Designing a nanobody against a bacterial Smr domain-containing protein

This site posed a problem of mixed chemistry. A helical stretch displayed leucines beside a proline and a glutamate, while the neighbouring loops offered serines, aspartates, glycines and a phenylalanine. A binder had to cover greasy side chains without stranding polar groups away from water.

The target, a bacterial Smr domain-containing protein: MSVRIVNVEEGFPTRDQALQKLAAAMPRARKDGITVLKVIHGYGSTGVGGILRPVIRNFLRQEKEAGSIQLFVNGESFSSFDTRSKQLLAGAPELLLDSDLGGNNKGVTLILL

The starting nanobody: QVQLAETGGGLVQPGGARTLSCAASESSIRLSLMGWYRQAPGKPRELVAEINSDGNAAYGDSLKGRFTISRDNAANTVNLQMNNLAPEDTALYYCNALALVRGAIVDYWGQGTQVTVSS

Here is the predicted structure of the unmutated complex.
């Protein structure tokens, strides 16, 4: 309801293709009343995750600096120890049931739009 | 309404160990995230450890791997095993549980159990 998953690693995309998919998903999510995007980009040497994770997170840093998103949280930091994670939970309380909460999932990044 | 009851506190020597336990009262409310906070005199309350219903746990950086949280979903209990205790661990330890009730996050707190580490 308040959370949407966007898989940007599927199909072994280039960096630009992955960024385009994420950039297109953000305004659609806002229009649909989605408050949190969970981006699946992977990590490590298998597939494209080792390339995509830093590219996606650098893009999100720029989007946060520009004021286009409120914040983002690396999946490995998603827990009550992280102040930004508390803001995610406030924006989408159903994340309390998300198995990645406390799961140290390096292959995802969560965005508060 | 959920009540949380802590046990296991007390006086312990430096280097010692303790297990804190927290039991949730029977209720129709499904508890999601459970954990332990502590508050030392003159300090703000801090999160020590938390564990979700899938068994995924997170810990405060200052614990240096000395504490382990575990959970029994059938018994609605959560335990904190504390090893190699030091005077810095002296605090009132609180059990905490979160639930999603009608779309909102609701907190439940125990009364706290004191752990005192003295030389």
């Amino acid at each position: 309801m308040s959370v949407r998953i966007v898989n940007v690693e599927e199909g072994f995309p280039t960096r630009d293709q992955a960024l385009q998919k994420l950039a297109a998903a953000m305004p659609r999510a806002r229009k649909d009343g989605i408050t949190v995007l969970k981006v699946i980009h992977g990590y490590g040497s298998t597939g494209v995750g080792g390339i995509l994770r830093p590219v996606i997170r650098n893009f999100l840093r720029q989007e946060k600096e520009a004021g286009s998103i409120q914040l983002f949280v690396n999946g490995e930091s998603f827990s009550s120890f992280d102040t930004r994670s508390k803001q995610l939970l406030a924006g989408a309380p159903e994340l309390l049931l998300d198995s990645d909460l406390g799961g140290n999932n390096k292959g995802v990044t969560l965005i508060l739009l | 309404q959920v009540q949380l009851a802590e046990t296991g506190g007390g006086l312990v020597q430096p280097g010692g160990a303790r297990t804190l336990s927290c039991a949730a009262s029977e209720s129709s409310i499904r508890l999601s995230l459970m954990g332990w906070y502590r508050q030392a005199p003159g300090k703000p309350r801090e999160l020590v450890a938390e564990i979700n219903s899938d068994g995924n746990a997170a810990y405060g950086d200052s614990l240096k791997g000395r504490f382990t949280i575990s959970r029994d979903n059938a018994a609605n209990t959560v335990n904190l095993q504390m090893n190699n205790l030091a005077p810095e661990d002296t605090a009132l330890y609180y059990c905490n549980a979160l639930a999603l009730v009608r779309g909102a996050i609701v907190d439940y707190w125990g009364q706290g159990t004191q752990v005192t580490v003295s030389s």

All structures and binding effects here were computed rather than measured, and may be mistaken. Residues are numbered sequentially along each chain, not by an antibody scheme. Each mutant carried one swap in the nanobody and was compared with the best design so far.

1. L33E, in CDR1, was predicted to bind far more weakly. The leucine had packed against target L96, and with glutamate no reliable pose emerged. A carboxylate is costly to strip of water, which probably made it a poor neighbour for that leucine.

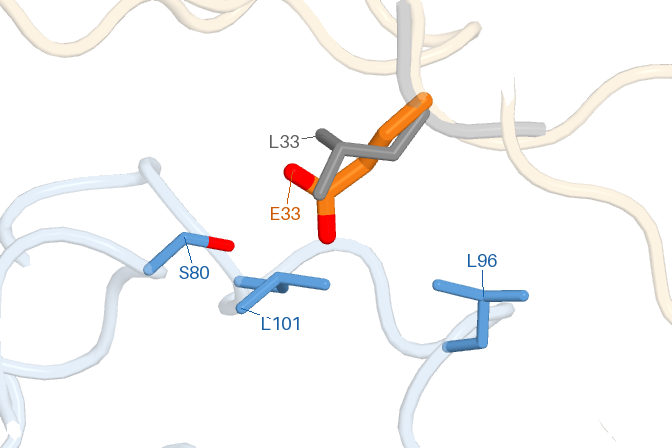
L33E laid onto the earlier design's pose near target S80, L96 and L101, with the old side chain gray, the new one orange and target residues blue. Dashes in these pictures mark polar contacts in a single prediction; the description keeps to bonds found in a majority of the models.

2. With N52A, in CDR2, the modelled interaction got much weaker. The asparagine had hydrogen-bonded to the backbone of target L101, and the mutant could not be placed with confidence. Alanine's methyl group cannot make that bond, so the loop likely lost an anchor.

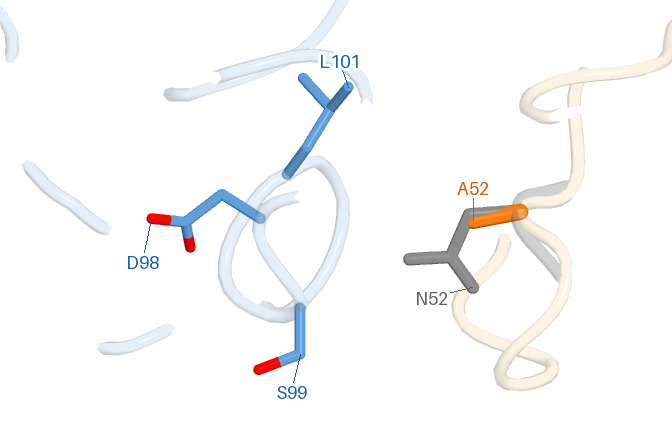
N52A laid onto the earlier pose, with target D98, S99 and L101.

3. R30K, in CDR1, ranked about the same. Neither side chain touched the target steadily, and the swap preserved the positive charge.

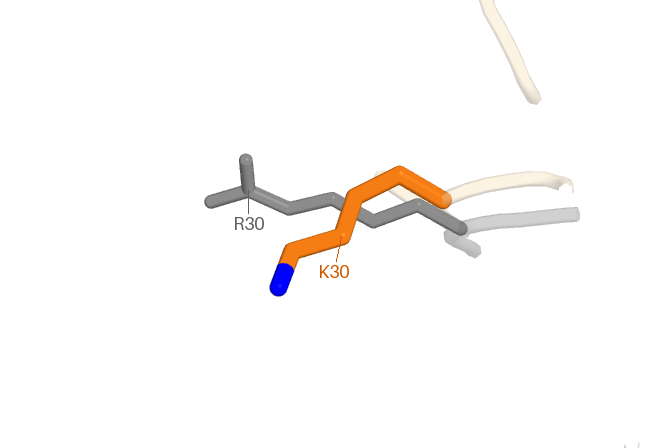
R30K, with no target residue near enough to draw.

4. L100H, in CDR3, was expected to reduce affinity sharply. The leucine had rested on P93, E94 and L97 of the target's helical stretch; histidine left the binding pose uncertain. A flat, polar ring was presumably a poor substitute for a branched hydrocarbon there.

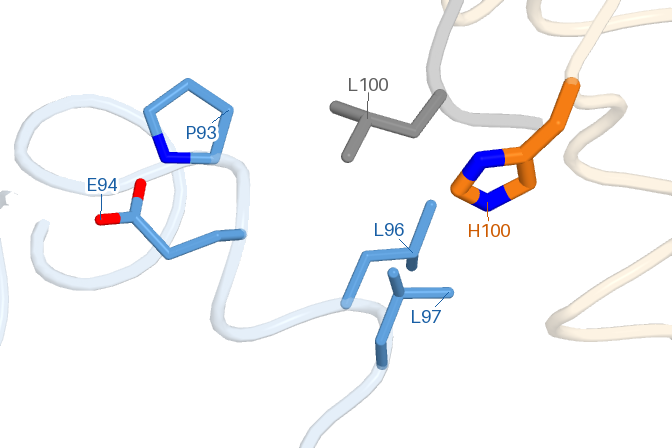
L100H laid onto the earlier pose, with target P93, E94, L96 and L97.

5. L98R, in CDR3, was predicted to bind more tightly. Arginine packed on target L96 just as leucine had, so the contacts did not explain the gain. Its hydrocarbon stem could have done the packing while its charge suited the acidic residues around the site, although no salt bridge appeared. This mutant became the best design so far.

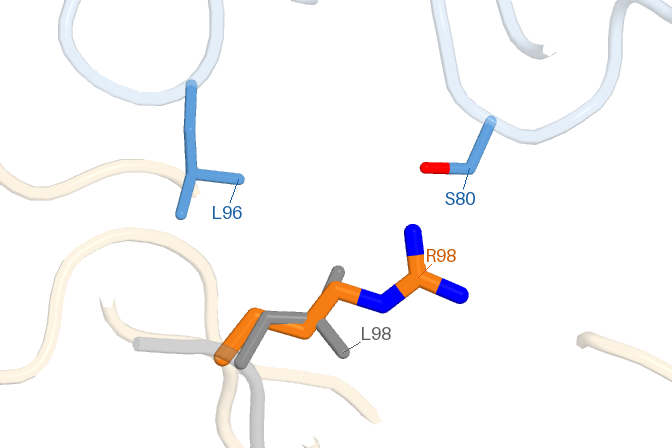
L98R beside target S80 and L96.

6. I105S, in CDR3, ranked far worse. Isoleucine had spanned target L89, P93 and L96, whereas the serine mutant found no dependable pose. A small hydroxyl side chain probably could not cover this hydrophobic patch.

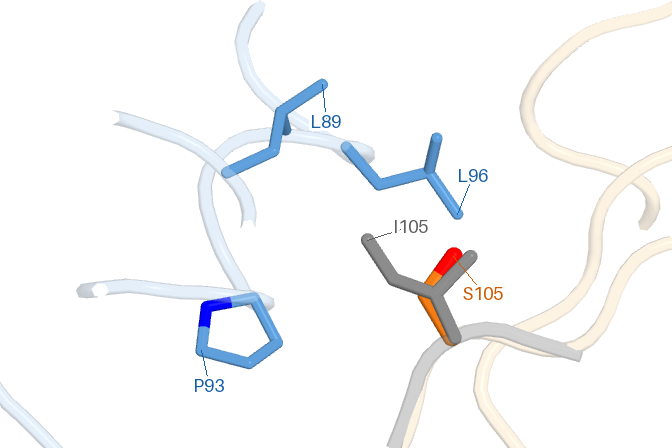
I105S laid onto the earlier pose, with target L89, P93 and L96.

7. A99D, in CDR3, left predicted affinity essentially unchanged. Alanine and aspartate each only grazed target L96, so the new charge could probably stay in water. Binder S32 lost its hydrogen bond to the backbone of target L96, at no evident cost.

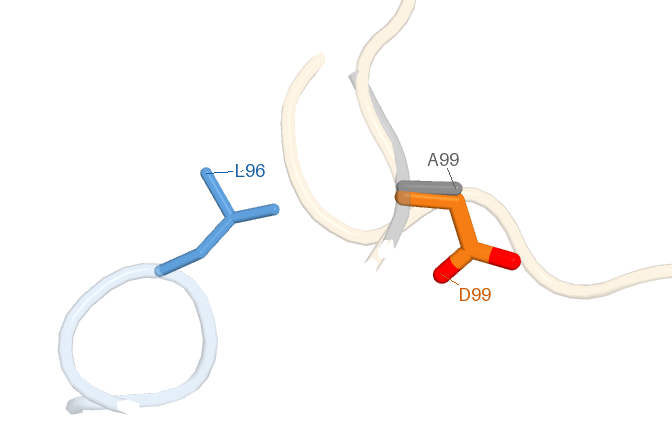
A99D beside target L96.

8. After I29L, in CDR1, the modelled interaction was about as strong as before. Neither isomer held a lasting contact with the target. The bond from binder S32 to the backbone of target L96 vanished here too, again suggesting that it contributed little.

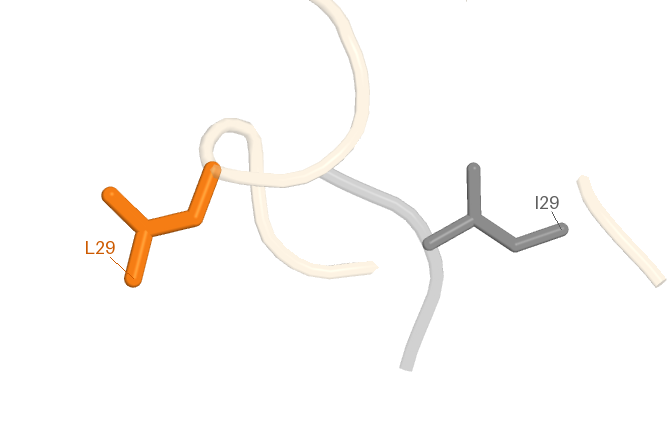
I29L, with the old binder laid onto the new pose and no target residue near enough to draw.

9. A58H, in CDR2, was predicted to bind much more weakly. Alanine had packed on target F81, and histidine reached S79 and G102 as well. However, binder N52 and N56 lost their hydrogen bonds to the backbone of target S99. The larger ring seemed to gain its contacts by disturbing its neighbours.

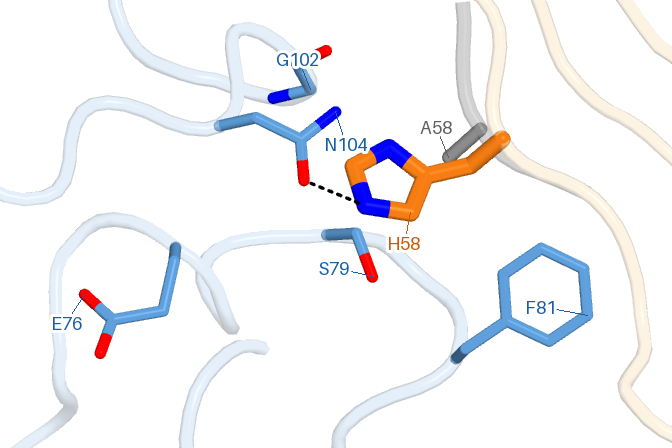
A58H among target E76, S79, F81, G102 and N104.

10. For I105H, in CDR3, a large drop in affinity was expected. Isoleucine's packing on target L89, P93 and L96 gave way to an unreliable pose, as it had with serine. Histidine is much larger than serine, so the patch appeared to need a nonpolar side chain of suitable shape, and not merely bulk.

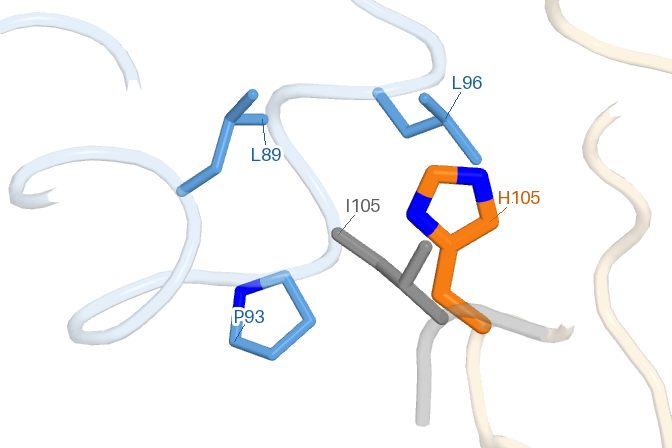
I105H laid onto the earlier pose, with target L89, P93 and L96.

11. D54N, in CDR2, strengthened the modelled interaction. Aspartate had packed on target S99, which asparagine only brushed, and binder N52 lost its bond to that serine's backbone. In exchange, binder N56 gained a hydrogen bond to the backbone of target L101 and packed on G102. Removing a negative charge near target D98 and D100 may have eased repulsion and let the loop resettle. The swap joined L98R in the best design so far.

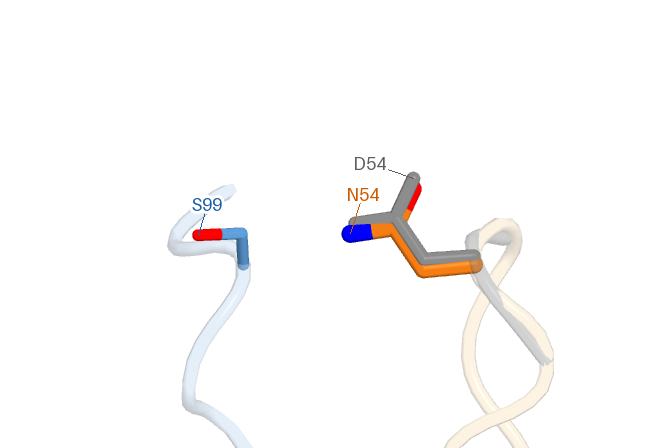
D54N beside target S99.

12. S28K, in CDR1, made no clear difference to predicted binding. Serine and lysine both lacked steady target contacts, so the added charge probably sat in solvent. Binder N54 now packed on target S99, without apparent benefit.

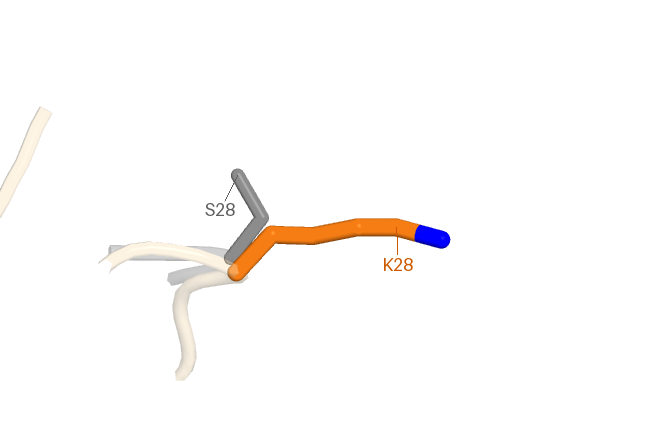
S28K, with no target residue close enough to show.

13. V101I, in CDR3, ranked level with the best design so far. Neither residue engaged the target consistently, so the extra carbon had little to pack against.

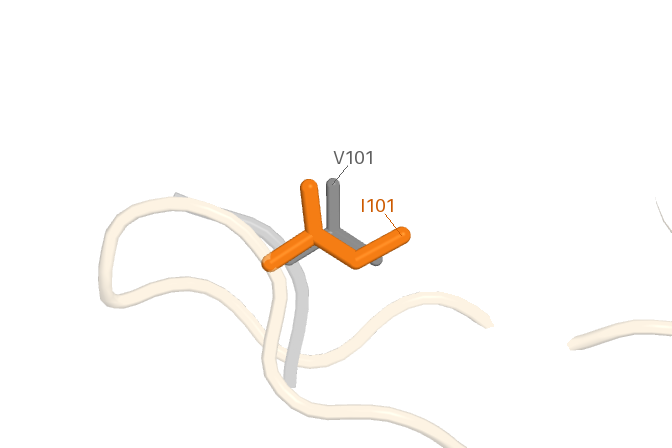
V101I, with no target residue within drawing range.

14. A58Y, in CDR2, made the modelled interaction far weaker. Tyrosine kept alanine's contact with target F81, and binder E50 now touched F81 too. But E50 lost its packing on target S80 and its hydrogen bond to that residue's backbone, and binder L47 also came off S80. Like histidine, the ring probably took up more room than this position allowed.

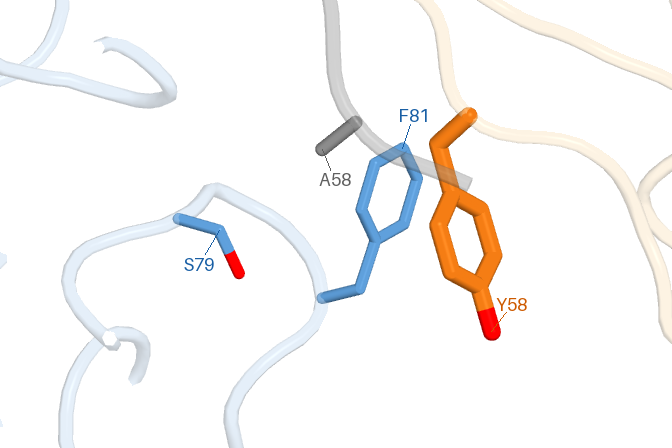
A58Y beside target S79 and F81.

15. Y59F, in CDR2, was predicted to bind about equally well. Either ring made only glancing contact with target F81, and the hydroxyl seemed dispensable.

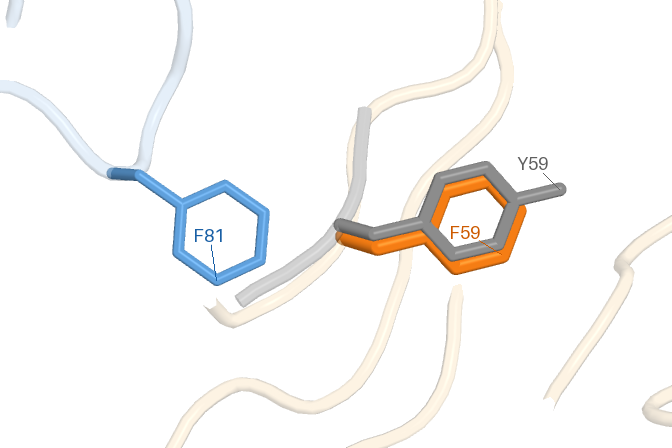
Y59F beside target F81.

16. R98K, in CDR3, was expected to leave affinity much as it was. Lysine packed on target L96 as arginine had, and binder N54 picked up packing on target S99. The tie suggested that the earlier gain came from a long, positively charged side chain rather than from anything peculiar to arginine. R98 was retained.

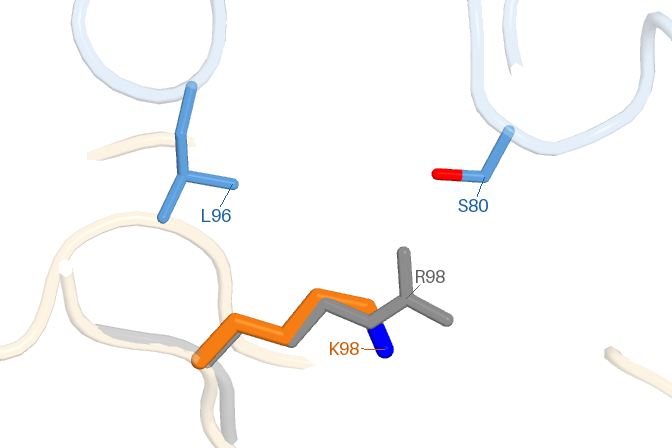
R98K beside target S80 and L96.

17. With G103R, in the binder's CDR3, the ranking hardly moved. Glycine and arginine alike only skimmed target P93, so the long side chain presumably pointed into water.

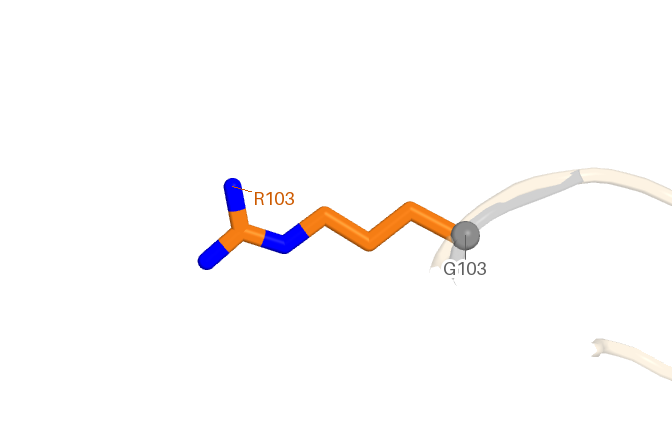
The binder's G103R, with no target residue near enough to draw.

18. A58V, in CDR2, was expected to reduce affinity. Valine kept the contact with target F81 and added G102, but binder L47 and E50 stopped packing on target S80, and E50 lost its bond to the S80 backbone. The penalty was milder than with either ring, consistent with a tight space that even valine overfilled.

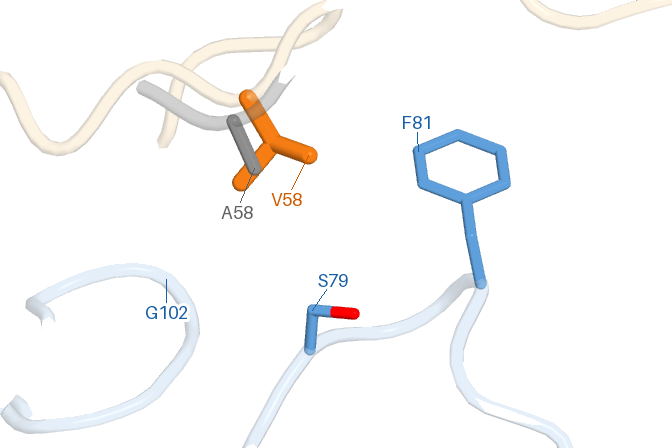
A58V with target S79, F81 and G102.

19. L100N, in CDR3, ranked worse. Of leucine's partners on the target, asparagine kept P93 and let go of E94 and L97. New packing of binder S32 on target L97, and of binder N54 on target S99, did not make up for it. Together with the histidine result, this pointed to a need for a nonpolar side chain here.

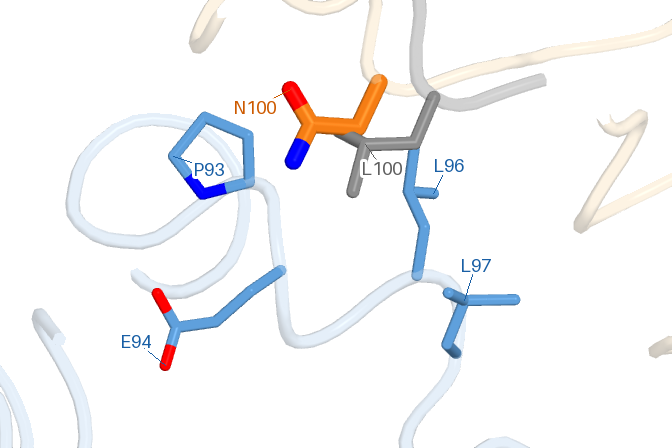
L100N with target P93, E94, L96 and L97.

The best design overall carried L98R and D54N. It ranked far better than the start, and its interface was predicted with confidence.

The final nanobody: QVQLAETGGGLVQPGGARTLSCAASESSIRLSLMGWYRQAPGKPRELVAEINSNGNAAYGDSLKGRFTISRDNAANTVNLQMNNLAPEDTALYYCNARALVRGAIVDYWGQGTQVTVSS

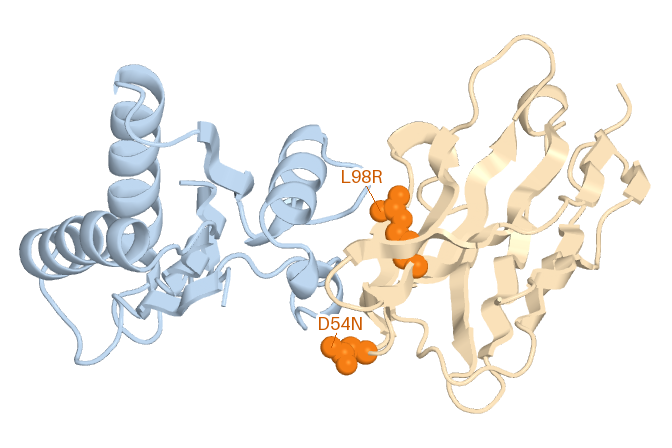
The final complex, with the target pale blue, the binder pale orange and the side chains that differ from the start as orange spheres.

On the target's helical patch, the predictions favored aliphatic side chains: binder L33 against L96, binder L100 against P93, E94 and L97, and binder I105 against L89, P93 and L96. Every polar or charged replacement tried at these positions ranked worse. Binder position 98 was different, favoring arginine or lysine, which could pack on target L96 while carrying a positive charge.

At the target's loops, the predictions favored hydrogen bonds to the backbone and a close fit. Binder N52 bonded to target L101 and did not tolerate a change to alanine, while neutral asparagine was preferred to aspartate at binder position 54. Binder N56 bonded to target S99 and L101, binder E50 bonded to target S80, and framework L47 packed on target S80 and F81, although these binder residues were never swapped themselves. Binder position 58, facing target F81, did best as a small alanine.

The changes to avoid, by these predictions, were polar groups at binder positions 33, 100 and 105, loss of the amide at 52, negative charge at 54 and extra bulk at 58. The swaps tried at positions that scarcely reached the target neither helped nor hurt.